# Refining a nanobody against a Streptomyces LuxR-related regulator

The target is a LuxR C-terminal-related transcriptional regulator from Streptomyces.

Target sequence: MATPDPSHISKAQQLVASRVVKGHSNASISAKLQRSESTVRSHIQKGSKIVGCASGSSRAMYAHALLTRKQVAPPSTPRTGIHFTAREERLLHALVTHSRIDDIARAAGIHRDDVRLETDALRCKTRALNNAHLVGIAHSLKIFERAAHEAPEGAPHASVPGL

Starting nanobody, numbered sequentially along the chain: QVQLVESGGGLVQAGGSLKVSCAASGRYFSFYSMAWFRQAPGKEREFVSGINPGGNTKYADSVKGRFTISRDNTKNTVSLQMDSLKPEDTAVYYCAAVHGLLLRLDIEEFYSYWGQGTQVTVSS

The two are predicted to dock like this:
């Protein structure tokens, strides 16, 4: 295969992206790669388009798209035994699907005034450096790949008919 | 893990209508971008229509005005209403899904989960 995959980010973009999912800042990435912060921002912007991010996507949404498309490896988890409540899982899903606080709140089923506080609690629980790193850790824990049928004991199974 | 099962395919006369549906497992369906692709015998699979968690839709030019994609997040289904069917619409129709808000709904490589397909045959 000589033709580049149009959905695959470039090597330069991958070097930046691999650090984004580990929670590195643009300044830290700029220093490490010996490239201007303007160049780092350009790589992120261009990479976002390639992996299909909507205009105005958050850094967390970019991290999610990168990891979903396997463009970068997920980061190591800082600890084992991390467990999320159903409320926390729903917030994680909302954070990677919406950028506006009102939309995140609605999708997560929480009050808009609580979004930042509860997101901060998730970062604390996971020892994540920021929301992009939080999403990276959630990918390492396979949060977005799990079936949602692990409801409380006795909950009815609502699987797809005919499987 | 998301499992996708298509239904509603069949044989229909040209000019007729048919609705195909895709049922998805799991309770996080509302966070997925969904699409329909189709593959006719001897041809490459092509995009038909997609819908993301924000409700934005996209249609291939060949089906605009004739096909309507919709989703029902309470029933975990995405559906494709196909009107004014032509023999050229004959294909196996596949449901596809990926977690997150996808802008480029028509890129096959972005989708992580695929159904087994349902046959739609349009007779002349």
């Amino acid at each position: 295969m000589a033709t580049p995959d149009p959905s695959h980010i470039s090597k330069a973009q991958q070097l930046v992206a691999s650090r984004v999912v580990k929670g590195h800042s643009n300044a830290s990435i700029s220093a490490k790669l010996q490239r201007s912060e303007s160049t780092v921002r350009s790589h992120i912007q261009k990479g976002s388009k390639i992996v299909g991010c909507a205009s105005g996507s958050s850094r967390a949404m970019y991290a999610h798209a990168l990891l979903t498309r396997k463009q970068v490896a997920p980061p190591s988890t800082p600890r084992t035994g991390i467990h999320f409540t159903a409320r926390e899982e729903r917030l994680l899903h909302a954070l990677v699907t919406h950028s506006r606080i009102d939309d995140i709140a609605r999708a997560a089923g929480i009050h808009r005034d609580d979004v930042r506080l509860e997101t901060d609690a998730l970062r604390c629980k996971t020892r994540a450096l920021n929301n992009a790193h939080l999403v990276g850790i959630a990918h390492s824990l396979k949060i977005f790949e799990r079936a949602a049928h692990e409801a409380p004991e006795g909950a009815p199974h609502a699987s797809v008919p005919g499987l | 893990q998301v499992q996708l099962v298509e239904s509603g395919g069949g044989l229909v006369q040209a000019g007729g209508s048919l609705k195909v549906s895709c049922a998805a497992s799991g309770r996080y369906f509302s966070f997925y971008s969904m699409a329909w692709f189709r593959q006719a015998p001897g041809k490459e699979r092509e995009f038909v229509s997609g819908i993301n968690p924000g409700g934005n839709t996209k249609y291939a030019d060949s089906v605009k005005g004739r096909f309507t994609i919709s989703r029902d997040n309470t029933k975990n289904t995405v559906s494709l209403q196909m009107d004014s069917l032509k023999p050229e619409d004959t294909a196996v129709y596949y449901c596809a899904a990926v977690h997150g808000l996808l802008l480029r709904l028509d890129i096959e490589e972005f989708y992580s989960y695929w159904g087994q397909g349902t046959q739609v045959t349009v007779s002349s």

Every structure and effect on binding here is a prediction model's guess, presumably a reasonable one, and none has been measured.

## 1. N56->D

Binder N56, in CDR2, has no steady contact with the target. With N56->D in place, predicted binding is about the same. The aspartate finds no partner either, which probably explains why its charge matters little. The starting design stays.

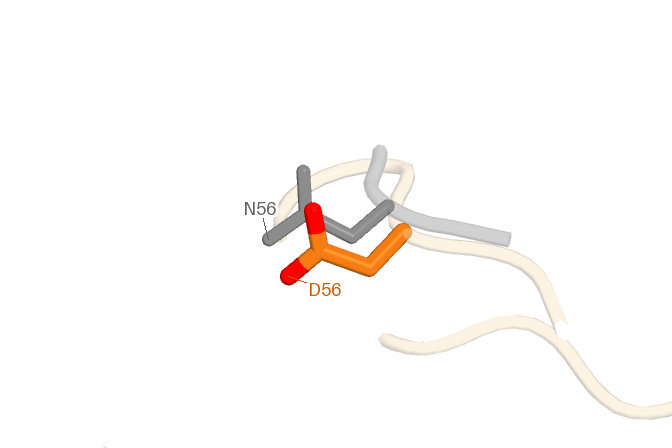
N56->D is shown with the old side chain gray and the new one orange; target residues, blue in these close-ups, are too distant to appear. These views use one predicted model apiece and draw its polar contacts as dashes; the text goes by what most predictions agree on, which may be fewer bonds.

## 2. F31->Y and L103->N

In CDR1, F31 rests against target R90, H93, A94, T97 and A107. In CDR3, L103 lies against target C53 and A54 and shares a backbone-to-backbone hydrogen bond with G52. Following both changes, the nanobody is predicted to bind more weakly, and neither is kept.

Y31 gains a hydrogen bond to the backbone of target A107 but loses R90. N103 keeps the backbone bond but loses target C53, and binder L102 parts from target G52. Added polarity may loosen the packing at either site.

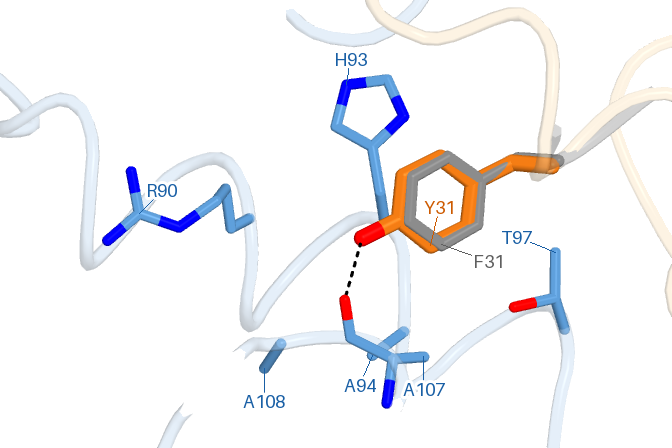
F31->Y is shown among target R90, H93, A94, T97 and A107.

## 3. Y32->P and L103->K

Y32, in CDR1, only grazes target F144, while L103 sits along target G52, C53 and A54. Modelling this pair suggests much poorer binding, so it is dropped.

No reliable bound arrangement emerges. Proline might distort CDR1, or lysine's charge might suit its small neighbours poorly, but the two effects cannot be separated.

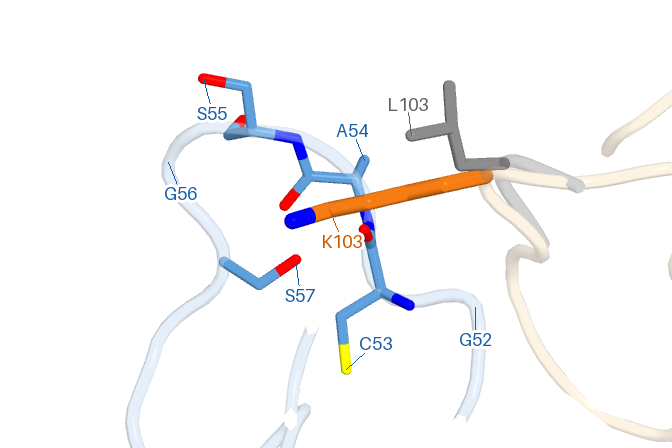
L103->K, laid onto the earlier design's pose, is shown beside target G52 through S57.

## 4. H99->D

H99, in CDR3, hydrogen-bonds to target H64 and H93 and nestles against both and F144. With H99->D in place, the binder is expected to bind worse, and histidine stays.

The variant cannot be placed on the target with confidence. Aspartate is shorter, charged and has no ring, so it probably cannot reproduce this combination of bonding and packing.

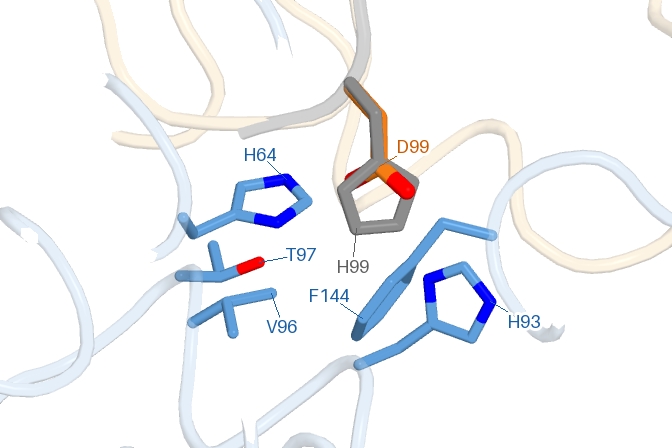
H99->D is shown with target H64, H93, V96, T97 and F144.

## 5. Y32->F and E109->Q

Y32 brushes target F144, and E109, in CDR3, brushes target S7. Following these changes, computed binding is about as strong as before, and neither is adopted.

F32 has no lasting contact, and Q109 still just reaches target S7. The tyrosine hydroxyl and glutamate charge both appear dispensable.

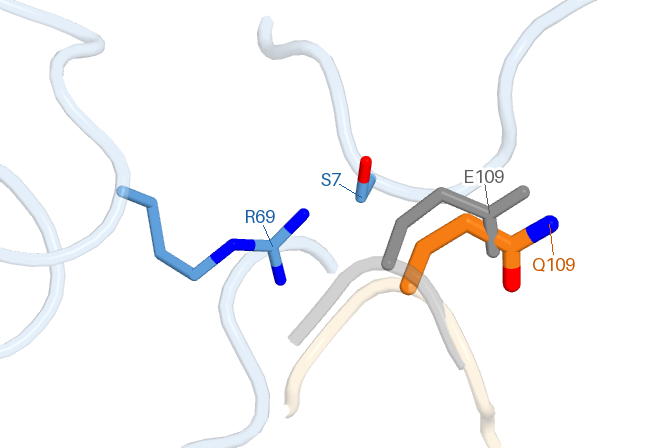
E109->Q is shown near target S7 and R69.

## 6. F110->H

F110, in CDR3, leans on target S7, V51, G52 and R69. Modelling F110->H suggests essentially unchanged binding, so phenylalanine remains.

Histidine keeps target V51 and R69, gives up S7 and G52, and hydrogen-bonds to the backbone of I50. The new bond may offset the lost packing.

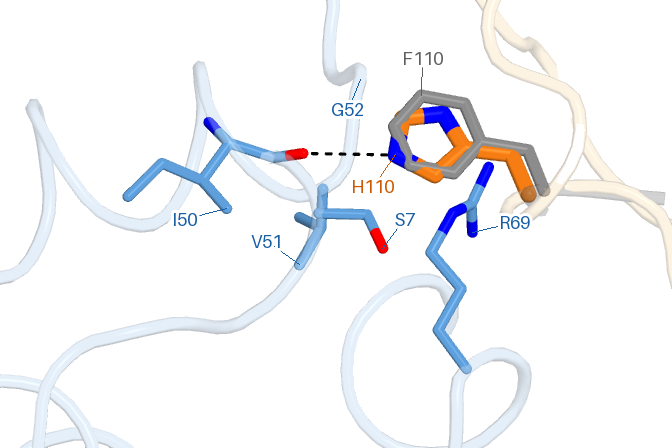
F110->H is shown with target S7, I50, V51, G52 and R69.

## 7. Y28->S and Y113->D

Y28, in CDR1, lies against target R90 and H93, whereas Y113, in CDR3, has no stable target contact. With both changes in place, predicted binding is far worse, and the pair is discarded.

The model settles on no dependable complex. Losing the Y28 ring is a plausible cause, although D113 could also disturb the binder's own loop.

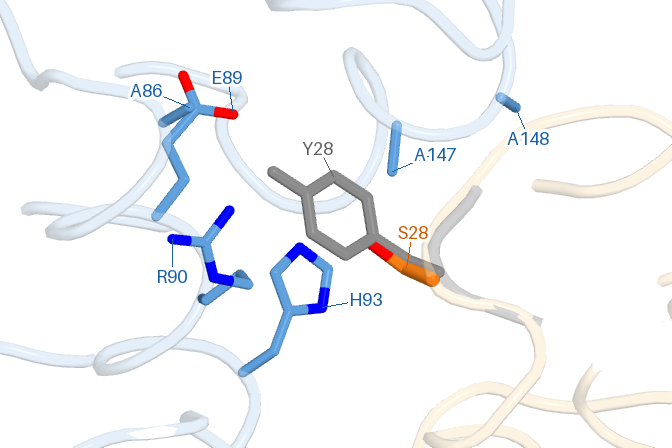
Y28->S is shown near target E89, R90 and H93.

## 8. Y28->L

This variant changes only Y28, the ring beside target R90 and H93. Following Y28->L, the nanobody is expected to bind much more weakly, so tyrosine stays.

Again the binder's position is uncertain. Hydrophobicity alone seems insufficient: a flat aromatic ring can lie against arginine and histidine in a way that branched leucine cannot.

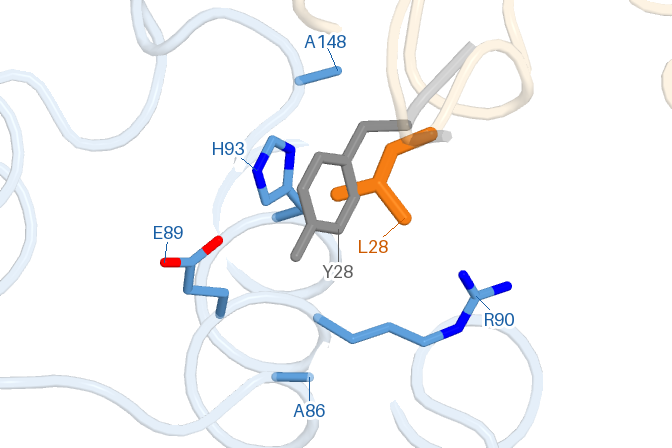
Y28->L is shown with target A86, E89, R90, H93 and A148.

## 9. R27->K and F110->L

R27, in CDR1, skims target A86 and A148, and F110 contacts target S7, V51, G52 and R69. Modelling the pair suggests similar binding, and the starting design remains the best design so far.

K27 forms a salt bridge with target E150, while L110 retains all the old partners except G52. Either both changes matter little or their effects cancel.

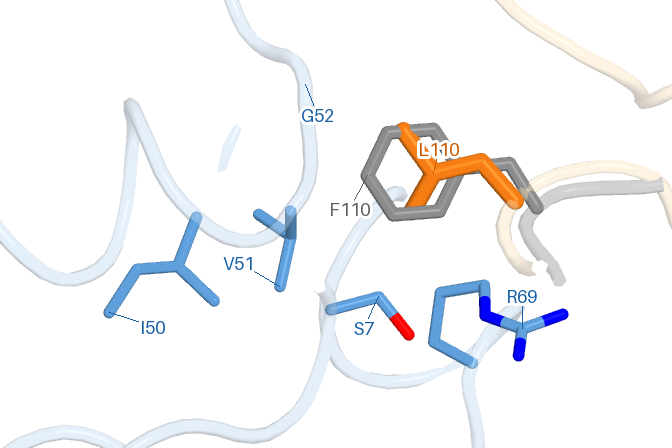
F110->L is shown with target S7, I50, V51, G52 and R69.

## 10. L102->N

L102, in CDR3, rests on target G52. With L102->N in place, the binder is predicted to bind far better, making this the best design so far.

N102 hydrogen-bonds to target R69, and the binder shifts on the target. Binder R104 gains a hydrogen bond to the backbone of target P6, while binder F110 leaves target G52. An amide can accept a hydrogen bond from arginine, which leucine's side chain cannot, so the gain likely reflects this bond and the accompanying shift.

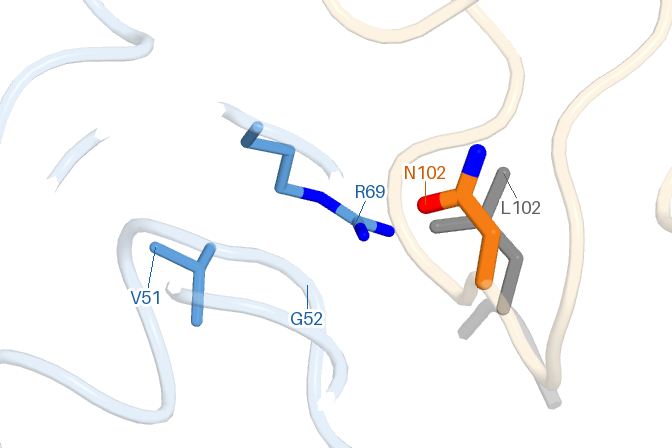
L102->N is shown beside target V51, G52 and R69.

## 11. H99->R

In the design carrying N102, binder H99 still bonds to target H64 and H93 and touches F144. Following H99->R, computed binding is far weaker, and the change is dropped.

No trustworthy placement is found. Since replacements of either charge fare poorly, this site probably depends on histidine's size and bonding geometry.

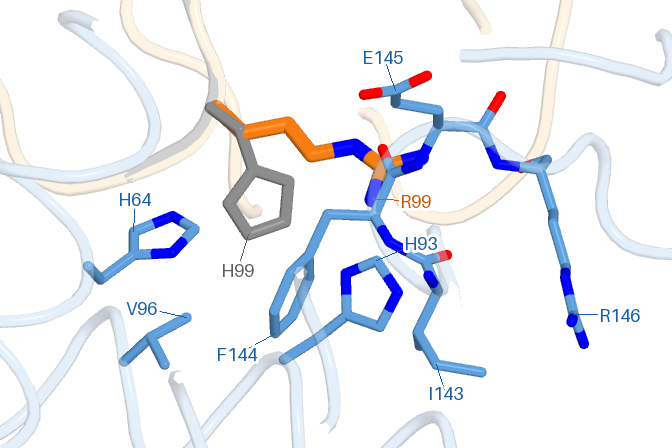
H99->R, laid onto the earlier design's pose, is shown with target H64, H93, V96 and F144.

## 12. L101->N and L105->F

Both positions are in CDR3: L101 sits against target M61, and L105 has no consistent target contact. Modelling the pair suggests better binding, so both join N102 in the best design so far.

The binder shifts again. N101 only lightly touches target G52, M61 and T97, F105 has no steady partner, and binder L103 loses target C53. These contacts do not explain the gain, and neither change can be credited alone.

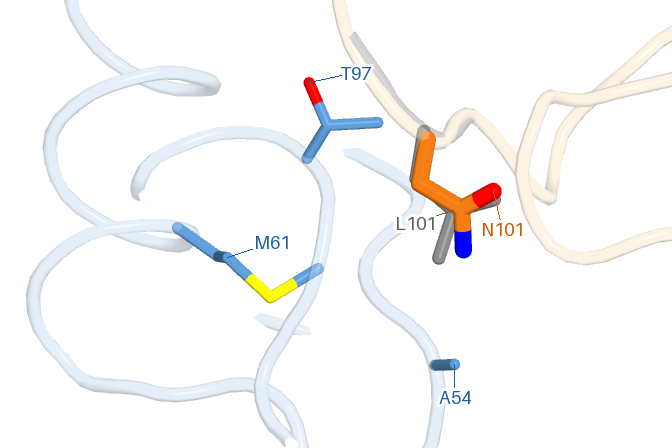
L101->N is shown with target A54, M61 and T97.

## 13. F31->D and L103->Y

F31 covers target R90, H93, A94, T97 and A107, while L103 touches target A54 and bonds to the G52 backbone. With both changes in place, expected binding is far worse, and neither is kept.

D31 retains only target T97, whereas Y103 preserves both contacts. Binder N101 gains a hydrogen bond to the backbone of target T97. The lost aromatic packing at position 31 is the likelier cause, though it is not tested alone.

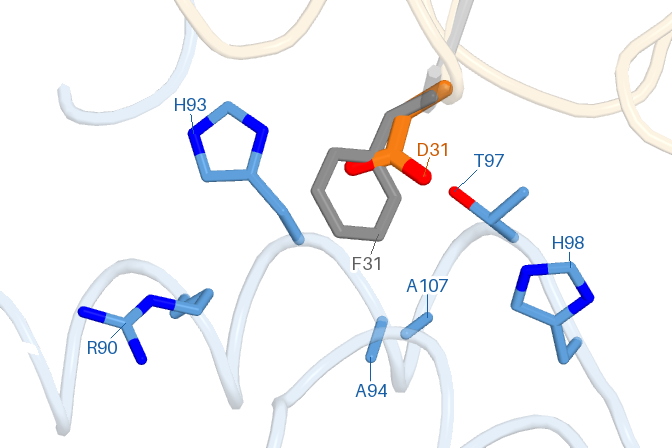
F31->D is shown among target R90, H93, A94, T97 and A107.

## 14. R104->L

R104, in CDR3, hydrogen-bonds to the backbones of target P6 and I50 and lies against I50 and G52. Following R104->L, the nanobody is predicted to bind more weakly, so arginine stays.

Leucine keeps only target G52. Its shorter side chain cannot donate hydrogen bonds to backbone carbonyls, which probably accounts for the loss.

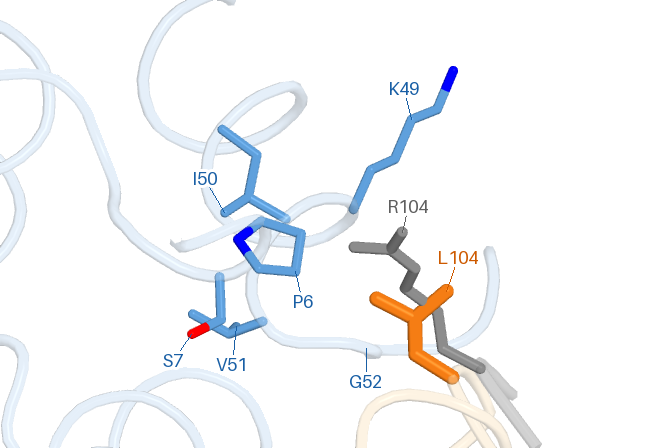
R104->L is shown with target P6, S7 and K49 through G52.

## 15. Y32->V and V98->L

Y32 grazes target F144, and V98, in CDR3, just reaches target T68. Modelling these changes suggests much poorer binding, and both are discarded.

V32 makes no steady contact, and L98 now presses against target R69. These small contact differences do not readily explain so large a drop. An aromatic ring at position 32 may support the binder's loops, or L98 may crowd the arginine that N102 binds.

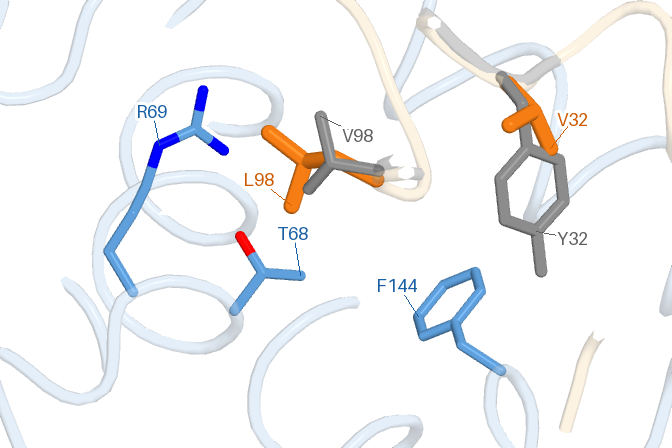
V98->L and Y32->V are shown with target T68, R69 and F144.

## The final design and what the target favors

The best design overall carries L101->N, L102->N and L105->F. Its interface is modelled with confidence, and its predicted binding is far better than the starting nanobody's.

Final sequence: QVQLVESGGGLVQAGGSLKVSCAASGRYFSFYSMAWFRQAPGKEREFVSGINPGGNTKYADSVKGRFTISRDNTKNTVSLQMDSLKPEDTAVYYCAAVHGNNLRFDIEEFYSYWGQGTQVTVSS

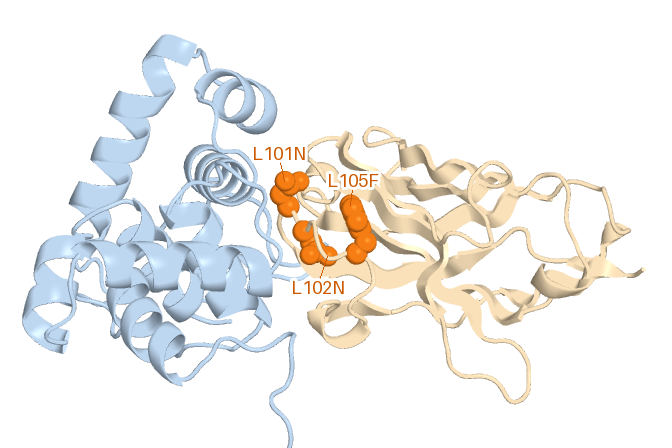
The final complex is shown with the target pale blue, the binder pale orange and the side chains changed by L101->N, L102->N and L105->F as orange spheres.

The predictions favor aromatic rings against the target helix around H93. Binder Y28 rests on that histidine and, in the final design, hydrogen-bonds to target E89, while binder F31 covers the neighbouring patch. Histidine is preferred at binder position 99, bridging target H64 and H93.

Further along CDR3, they favor well-placed polar groups: N102 for target R69, R104 for the backbones of target P6 and I50, and the backbone of position 103 for target G52. N101 and F105 are supported only as a pair. Binder position 110 tolerates histidine or leucine, and the conservative changes at 27, 32, 56 and 109 appear neutral.

The predictions argue against removing the ring at binder position 28, putting aspartate or arginine at 99, or giving up the hydrogen bonds at 104. Less certainly, because the changes come in pairs, they also discourage added polarity at 31, a nonaromatic residue at 32, leucine at 98 and replacing L103.